The target is a FeoA family protein from Archaea, and the sequence shown may be one domain of it: MKLSELRPGETGVVTKVTGTGAIHRRLLAMGILPGTVIRVARLSPFGDPIEYEIRGVFISLRRSEAEYVEIDRIVPLHLIPAGEKVRIVILDGGMNFIRNMGSIGISPGKIIEIISPCCPMRVRTELGEYYVGRGEAYRIYVR
The binder is a nanobody, and its starting sequence is: QVQLVESGGGLVQPGRSLRLSCAASGYLLDYFPTAWYRQAPGKQRELVASITSDGSTNYADSVKGRFTISRDNGKNTVYLQMNSLKPEDTAVYYCNVNGNPYWGQGTQVTVSS

Structure prediction before any mutation:
């Protein structure tokens, strides 16, 4: 889907940036790359421009600019209620974070169940039941 | 940033086969068009094979019929099966997702008698 189609409060991961020339370079310079996590912060009263958040930094794009950004919907783990089963899409952190999550069965493509909501979250993985702290739950994205 | 790690390279004789692996840390590759590239000494990096998120493949003319790109959903890994290797296939091989300017270290493939 296009970034312009993402609704307020929703989160997506960039899968592709299209276009050429100045718009393509501008989007890359703003940090919009494959793997970038983007949240819709708000719409203007007429739905254009749109305010987005990338790692705590707010940017504005017109719908025409956001059309060059292809995304898929994801949800941060800390928002998932108890009883849900979700698939891990992104572990947004360094190699130590990724390794530590992997050691408890949290890695891309794995399915986990939420036993109690944040925070700390209690989750069930293929390796057992574990607690996931607040900081970790904000850096894990699922669908 | 999507971080990819290449492995499976080596020294082989002409006519032999190798399988390269491309693994992502922290990202589910199903979402990303992924491709293999190669760079021989003194030459520019060139596209070898690509696979889209929906599984469609494309190949450089120089490798069609010999190389196969594939994805293993269970292992979150993209492969390049290289058959009938030739000395001109000697290069450092890289995998990357489309549009990512950051490259891994690559894996060396050397085809020599």
């Amino acid at each position: 889907m296009k970034l312009s189609e993402l609704r307020p409060g929703e989160t997506g991961v960039v899968t592709k940036v299209t276009g050429t020339g100045a718009i393509h370079r501008r989007l890359l310079a703003m940090g919009i790359l494959p793997g970038t996590v983007i949240r819709v912060a708000r719409l203007s009263p007429f739905g254009d421009p749109i305010e987005y958040e990338i790692r705590g930094v707010f940017i504005s794009l017109r719908r025409s600019e956001a059309e060059y950004v292809e995304i898929d919907r994801i949800v941060p783990l800390h928002l998932i209620p108890a009883g849900e089963k979700v698939r891990i899409v992104i572990l947004d952190g360094g190699m130590n974070f990724i390794r530590n999550m992997g050691s408890i069965g949290i890695s891309p493509g794995k399915i986990i169940e939420i036993i109690s909501p944040c925070c700390p979250m209690r989750v069930r993985t293929e390796l057992g039941e574990y607690y996931v702290g607040r900081g970790e739950a904000y850096r894990i994205y699922v669908r | 940033q999507v971080q990819l790690v290449e492995s499976g390279g080596g020294l082989v004789q002409p006519g032999r086969s190798l399988r390269l692996s491309c693994a992502a840390s922290g990202y589910l590759l199903d979402y990303f068009p992924t491709a293999w590239y190669r760079q021989a000494p003194g030459k520019q990096r060139e596209l070898v094979a690509s696979i889209t998120s929906d599984g469609s493949t494309n190949y450089a003319d120089s490798v069609k019929g010999r190389f196969t790109i594939s994805r293993d959903n269970g292992k979150n890994t993209v492969y390049l099966q290289m058959n009938s290797l030739k000395p001109e296939d000697t290069a450092v091989y890289y995998c990357n997702v489309n549009g990512n300017p950051y490259w891994g270290q690559g894996t060396q493939v050397t085809v020599s008698s």

Residues are numbered sequentially along each chain as shown, so the nanobody positions do not follow an antibody numbering scheme. All the structures and all the outcomes below are computed, not measured, so every statement about binding is a prediction.

The site on the target combines strand residues (Val13 to Lys16, Gly35, Asp72, Arg87 to Leu91, Gly109 and Arg143), loop residues (Leu33, Pro34 and Pro108) and two helix residues (Met95 and Ile98). It is largely nonpolar, with positive charge at Lys16, Arg87 and Arg143. The binder meets it mainly through CDR1. The backbones of binder Gly26 and Leu28 hydrogen-bond to the backbones of target Leu91 and Val89, binder Asp30 forms a salt bridge with target Arg87, and binder Tyr27, Tyr31 and Phe32 lie against the strands. In CDR3, binder Val97 rests on target Pro34, while binder Pro101 and Tyr102 rest on target Leu33.

Trial 1 makes the edit phenylalanine 32 to arginine in CDR1. The phenylalanine lies against target Thr15, Pro34 and Gly35. In the predictions, the edit seems to diminish affinity by a large margin, and the working design stays as it is. The model gives no dependable placement for the variant, so its new contacts cannot be read. A likely reason is that a charged, flexible side chain is a poor substitute for an aromatic ring on this mostly nonpolar patch.

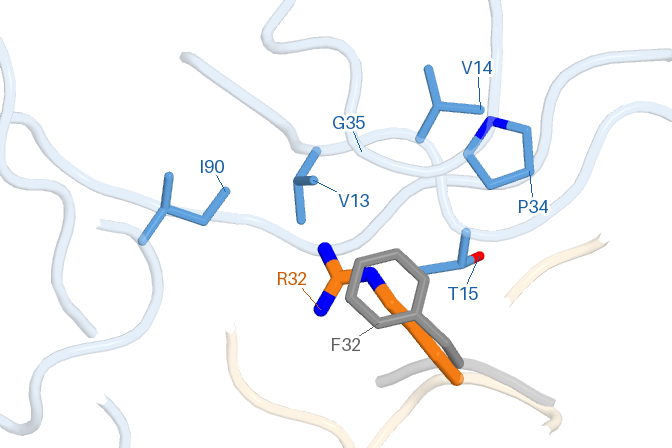
Phenylalanine 32 (gray) to arginine (orange), laid onto the earlier design's pose, with target residues including Thr15, Pro34 and Gly35 in blue. Only one of the repeated predictions is pictured each time, with dashes for its possible hydrogen bonds; the description keeps to bonds found in a majority of the models.

Trial 2 makes the edit asparagine 100 to leucine in CDR3. The asparagine only grazes target Pro34. The predicted affinity conferred by the edit trails that of the working design by a wide margin, and the edit is dropped. Again the model finds no dependable placement. The old residue's slight contact does not explain so large a loss.

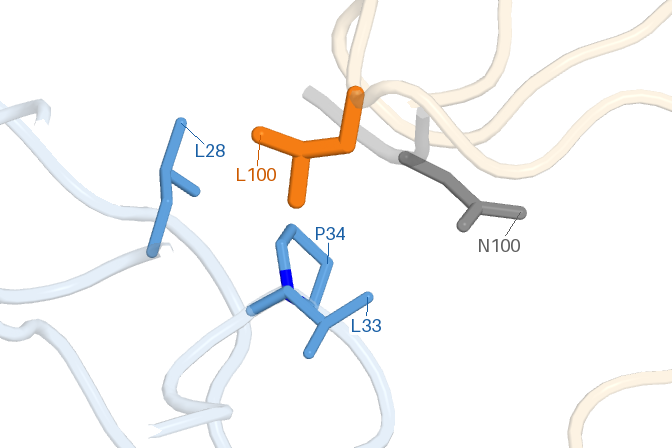
Asparagine 100 to leucine, with target Leu28, Leu33 and Pro34.

Trial 3 makes the edit proline 33 to aspartate in CDR1. The proline makes only a marginal contact with target Thr15. Applied to this binder, the edit is predicted to be beneficial for binding the target, and it is carried forward into the working design. The aspartate comes near target Lys16, though the contact is slight. Opposite charges probably favor the change.

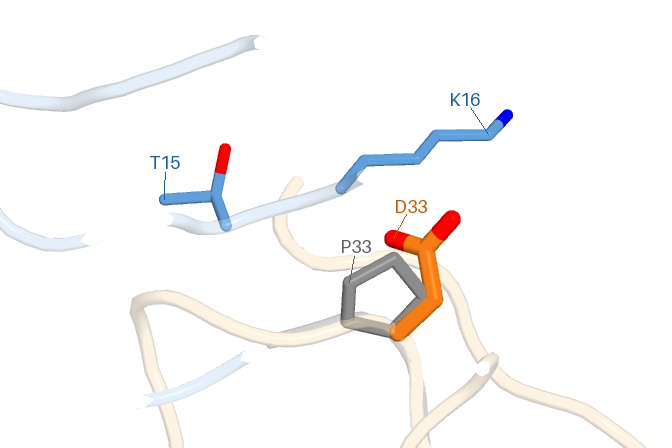
Proline 33 to aspartate, with target Thr15 and Lys16.

Trial 4 returns to position 32 with the edit phenylalanine 32 to isoleucine. The ring still covers target Thr15, Pro34 and Gly35. Once the edit is made, the binder is expected to grip the target more loosely than the working design does, a plain loss, and phenylalanine stays. The isoleucine only skims target Val14, Thr15 and Gly35. Nearby, binder Tyr31 loses its contacts with target Asp72 and Arg143, including a hydrogen bond to the arginine, while binder Gln1 gains a contact with target Leu33. Isoleucine is nonpolar but smaller than phenylalanine and not aromatic, which probably leaves the patch less well covered.

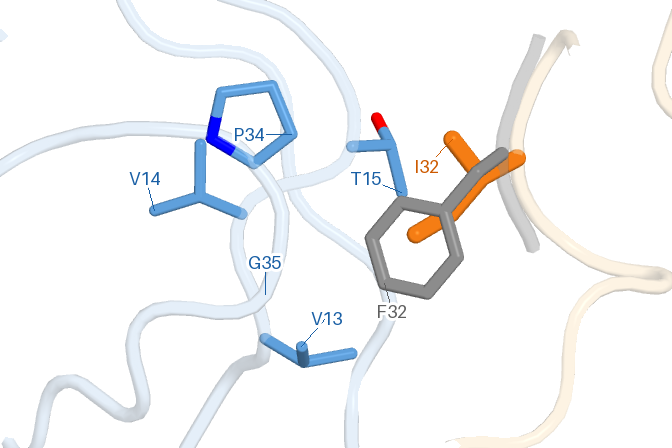
Phenylalanine 32 to isoleucine, with target residues including Thr15, Pro34 and Gly35.

Trial 5 makes the edit glycine 26 to phenylalanine, at the start of CDR1. The glycine's contact is a backbone hydrogen bond with the backbone of target Leu91. Due to the edit, the interaction is predicted to be undermined, plainly though not drastically, and glycine is kept. The backbone bond survives, and the new ring reaches target Gly94, Met95 and Ile98, while binder Tyr31 loses a contact with target Val13. The added contacts do not pay off, perhaps because a bulky side chain crowds a place where glycine fits closely.

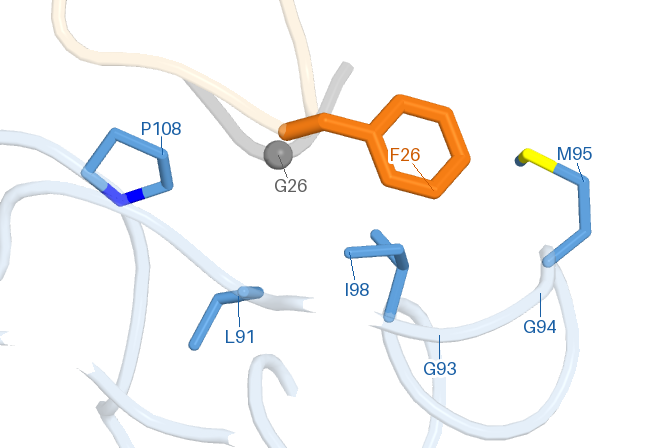
Glycine 26 to phenylalanine, with target residues including Leu91, Met95 and Ile98.

Trial 6 makes the edit leucine 28 to glutamine in CDR1. The leucine side chain lies against target Arg87, Val89, Pro108 and Gly109, and its backbone bonds to that of Val89. In the predictions, the edit seems to diminish affinity greatly, so leucine remains. Glutamine keeps the backbone bond and touches target Val89 and Gly109, but the contacts with Arg87 and Pro108 are gone. A polar amide is probably ill suited to a pocket that leucine fills with nonpolar surface.

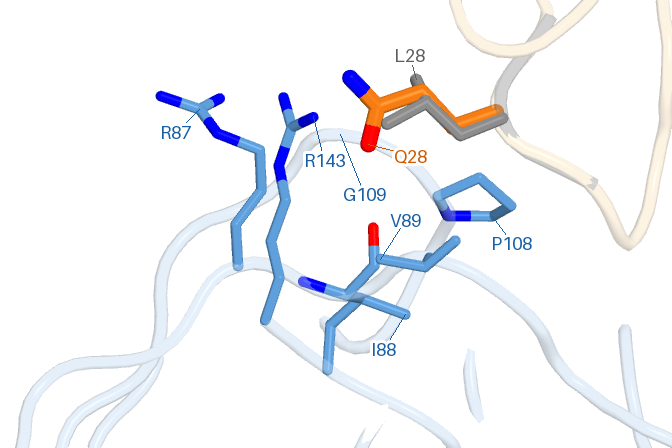
Leucine 28 to glutamine, with target residues including Arg87, Val89, Pro108 and Gly109.

Trial 7 makes the edit phenylalanine 32 to glycine, removing the side chain that covers target Thr15, Pro34 and Gly35. The predicted affinity conferred by the edit falls far short of that of the working design, which is unchanged. No reliable placement emerges. The likely reason is simple: with no side chain, nothing at this position covers the patch.

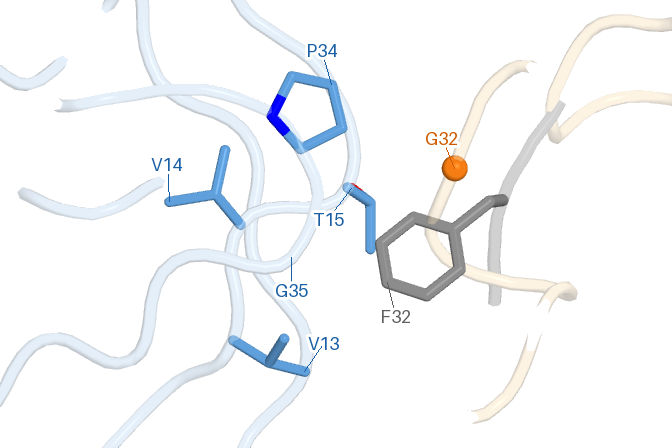
Phenylalanine 32 to glycine, with target residues including Thr15, Pro34 and Gly35.

Trial 8 makes two edits together, glycine 26 to leucine and aspartate 30 to tyrosine. The glycine supplies the backbone bond to target Leu91, and the aspartate the salt bridge with target Arg87. Applied to this binder, the pair is predicted to be strongly detrimental to binding the target, and neither edit is kept. The leucine retains the backbone bond and touches target Ile98, but the tyrosine holds no steady contact. Loss of the salt bridge may contribute, though the pair alone cannot show which edit does the harm.

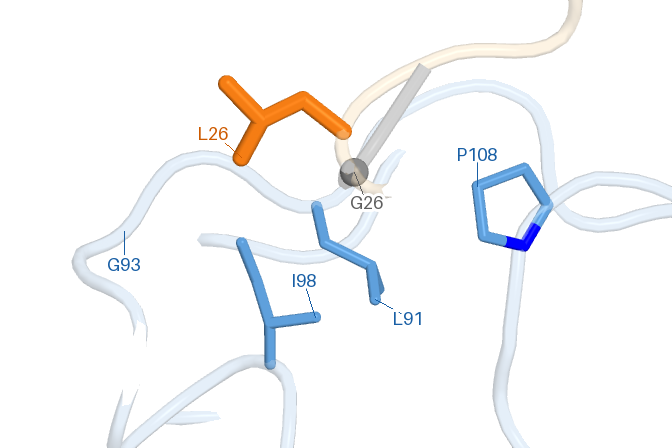
Glycine 26 to leucine, from the paired variant, with target Leu91, Gly93, Ile98 and Pro108.

Trial 9 makes the edit proline 101 to tyrosine in CDR3. The proline rests on target Leu33. Once the edit is made, the binder is expected to grip the target far more loosely than the working design does, and proline stays. Yet the tyrosine hydrogen-bonds to target His24 and lies against target Leu28, Leu33 and Pro34. Binder Asp30 gains a salt bridge with target Arg143, and binder Asn98 gains contacts with target Thr15 and Pro34, while binder Leu28 loses target Gly109. The contacts do not explain the result.

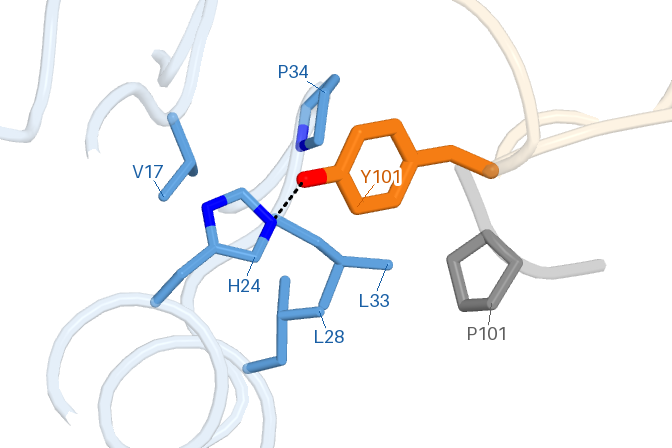
Proline 101 to tyrosine, with target residues including His24, Leu28, Leu33 and Pro34.

Trial 10 pairs aspartate 33 to glycine with asparagine 100 to tryptophan. The aspartate sits near target Lys16, and the asparagine grazes target Leu33 and Pro34. Due to the two edits, the interaction is predicted to be severely undermined, and the working design stands. There is no dependable placement to inspect. Removing the negative charge near Lys16 may matter, but the two effects cannot be separated.

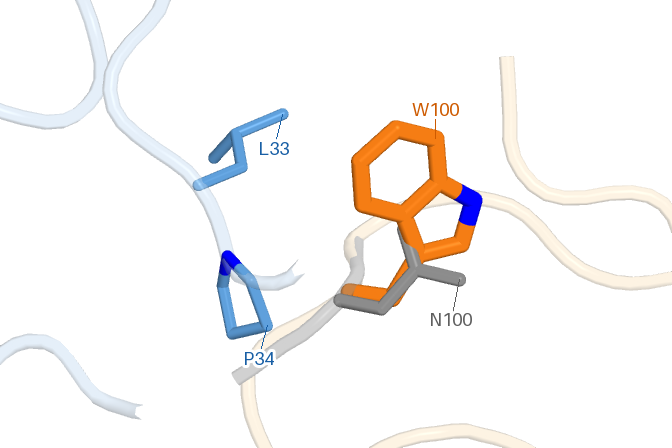
Asparagine 100 to tryptophan, from the paired variant, with target Leu33 and Pro34.

Trial 11 makes the edit glycine 26 to leucine on its own, again at the residue whose backbone bonds to target Leu91. In the predictions, it seems to diminish affinity by a large margin, and glycine is retained. Here the backbone bond disappears and the leucine lies against target Ile90. Binder Tyr27 shifts from target Gly35 and Ile90 to Arg87 and Val89, and binder Leu28 loses Arg87. The side chain's bulk probably displaces this stretch of CDR1. Leucine 26 is thus enough for a large predicted loss, which leaves the part played by tyrosine 30 in trial 8 unknown.

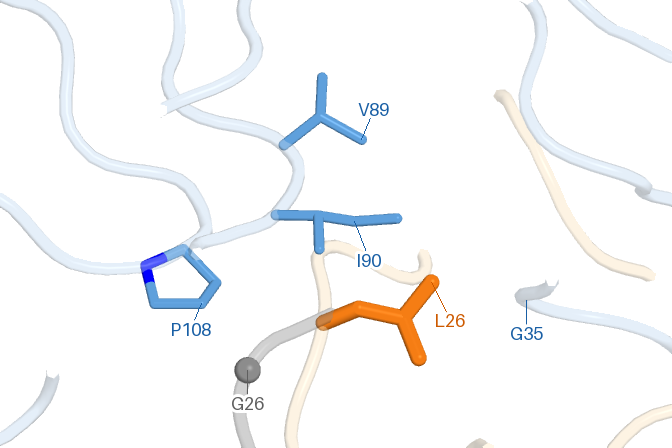
Glycine 26 to leucine, with the old binder laid onto the new pose and target Gly35, Val89, Ile90 and Pro108 shown.

Trial 12 pairs tyrosine 27 to valine with phenylalanine 32 to isoleucine. The tyrosine covers target Gly35 and Ile90, and the phenylalanine target Thr15, Pro34 and Gly35. The predicted affinity conferred by the pair trails that of the working design by a wide margin, so both aromatics stay. The valine touches only target Ile90 and the isoleucine only Pro34. Binder Val97 gains a contact with Pro34, while binder Pro101 loses Leu33. Isoleucine 32 alone costs less in trial 4, so valine 27 probably adds to the harm by giving up aromatic surface.

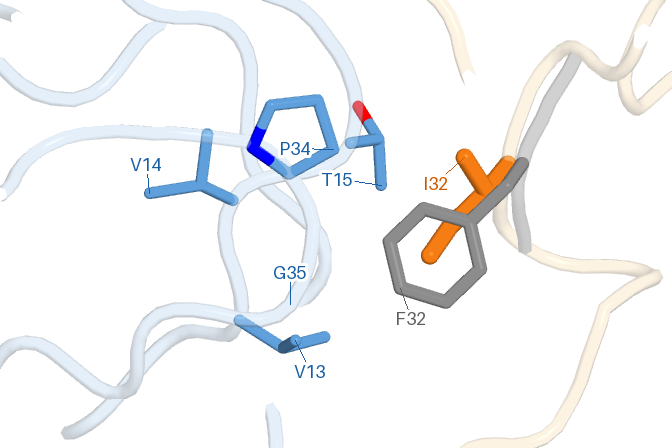
Phenylalanine 32 to isoleucine, from the paired variant, with target residues including Thr15, Pro34 and Gly35.

Trial 13 pairs proline 101 to threonine with tyrosine 102 to isoleucine in CDR3. Both old residues rest on target Leu33. Applied to this binder, the pair is predicted to be neutral for binding the target, and the working design is left alone. Neither new residue holds a steady contact, but binder Gln1 now reaches Leu33 and binder Val97 reaches Pro34. These gains may offset the losses.

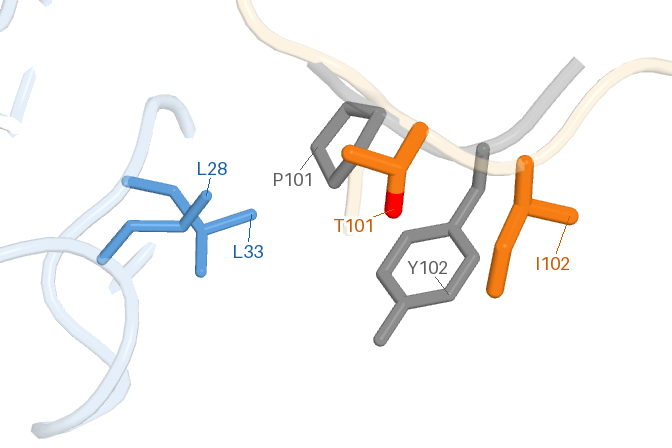
Proline 101 to threonine and tyrosine 102 to isoleucine, with target Leu28 and Leu33.

Trial 14 makes the edit tyrosine 27 to tryptophan, where the tyrosine lies against target Gly35 and Ile90. Once the edit is made, the binder is expected to grip the target about as tightly as the working design does, and tyrosine is kept. The tryptophan touches the same two residues, and its side chain hydrogen-bonds to the backbone of Gly35. Binder Gln1 and Val2 also gain contacts with target Leu33 and Pro34. One large aromatic probably does the work of the other.

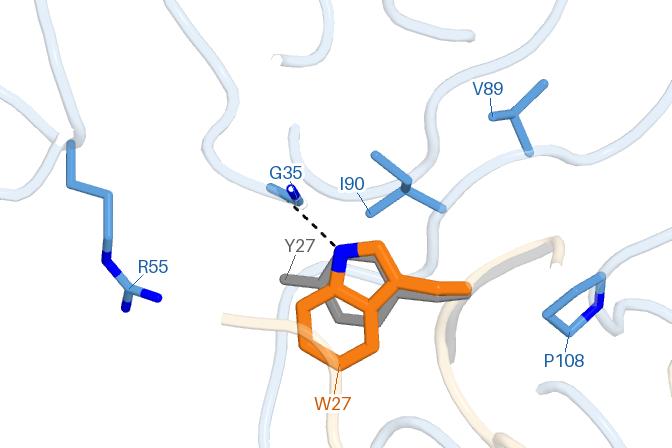
Tyrosine 27 to tryptophan, with target residues including Gly35, Val89 and Ile90.

Trial 15 pairs aspartate 30 to glutamate with asparagine 98 to isoleucine. The aspartate holds the salt bridge with target Arg87, and the asparagine grazes target Lys16 and Pro34. Due to the two edits, the interaction is predicted to be reinforced, and both enter the working design. The glutamate preserves the salt bridge, and the isoleucine only brushes Pro34. Binder Phe32 gains target Val13 and binder Val97 gains Pro34, while binder Leu28 loses Arg87. Nonpolar isoleucine may suit the area near Pro34, but the gain belongs to the pair.

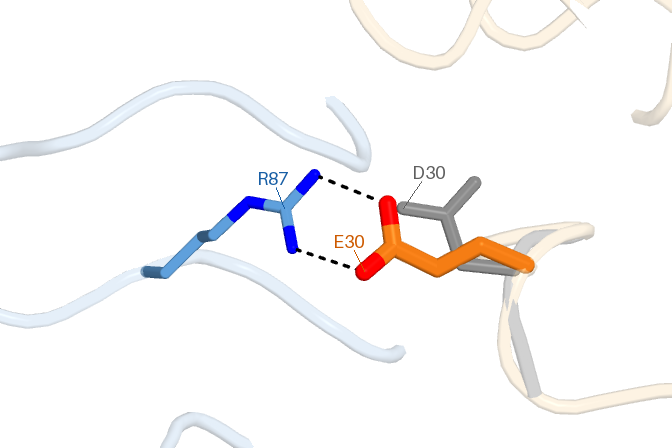
Aspartate 30 to glutamate, with target Arg87.

Trial 16 makes the edit tyrosine 31 to isoleucine in CDR1. The tyrosine lies against target Asp72, Val89 and Arg143 and hydrogen-bonds to the arginine. In the predictions, the edit seems to enhance affinity, a plain gain, and it is carried forward. The isoleucine turns to target Val13 and Thr15, and binder Glu30 now forms a salt bridge with Arg143. Binder Leu28 loses Gly109 and binder Phe32 loses Val13. The new charge pairing probably makes up for the lost hydrogen bond.

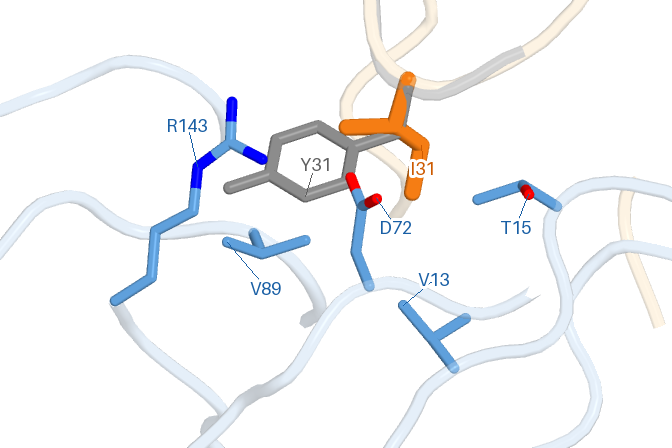
Tyrosine 31 to isoleucine, with target Val13, Thr15, Asp72, Val89 and Arg143.

Trial 17 makes the edit glycine 99 to serine in CDR3, where the glycine only grazes target Pro34. The predicted affinity conferred by the edit equals that of the working design, so glycine stays. The serine touches target Lys16, Val17 and Pro34, its side chain hydrogen-bonds to the backbone of Val17, and binder Ile98 gains a contact with Lys16. Why these additions bring no predicted gain is not clear from the contacts.

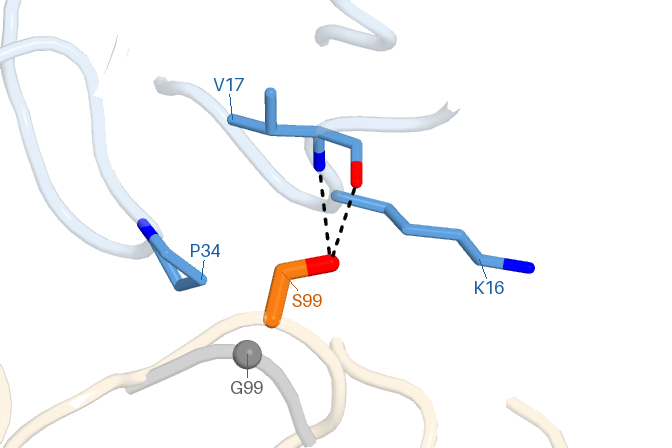
Glycine 99 to serine, with target Lys16, Val17 and Pro34.

The best design is therefore the one reached in trial 16, which differs from the start by aspartate 33, glutamate 30, isoleucine 98 and isoleucine 31. Its predicted affinity is far better than that of the starting design. In its modeled interface, glutamate 30 pairs with both target Arg87 and Arg143, and aspartate 33 forms a salt bridge with target Lys16. Its sequence is: QVQLVESGGGLVQPGRSLRLSCAASGYLLEIFDTAWYRQAPGKQRELVASITSDGSTNYADSVKGRFTISRDNGKNTVYLQMNSLKPEDTAVYYCNVIGNPYWGQGTQVTVSS

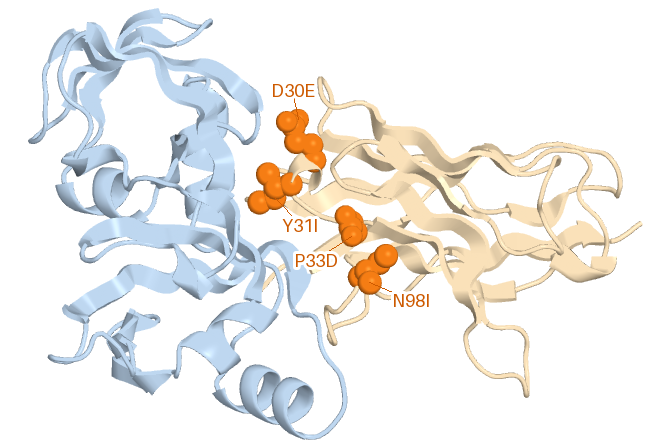
The whole final complex, with the target in pale blue, the binder in pale orange and the side chains that differ from the start as orange spheres.

Taken together, the predictions favor a binder that meets this target through CDR1, with nonpolar and aromatic side chains on the strands and acids facing the basic residues. Position 26 favors glycine, since both larger side chains tried there cost affinity. Position 27 accepts tyrosine or tryptophan, and valine looks unfavorable, though it is tried only alongside another edit. Position 28 favors leucine over polar glutamine, and position 32 favors phenylalanine over arginine, glycine or isoleucine. Position 31 favors isoleucine over tyrosine. An acid suits position 30, facing Arg87 and Arg143, and position 33, near Lys16, although the advantage of glutamate over aspartate at position 30 is not separated from isoleucine 98. CDR3 plays a supporting part against Leu33 and Pro34. Position 99 tolerates serine, and positions 101 and 102 tolerate threonine and isoleucine together, but tyrosine at 101 and leucine at 100 are best avoided. Tryptophan at 100 is also doubtful, having failed only as part of a pair. Added contacts are no guarantee of a better prediction, as phenylalanine 26, tyrosine 101 and serine 99 all show.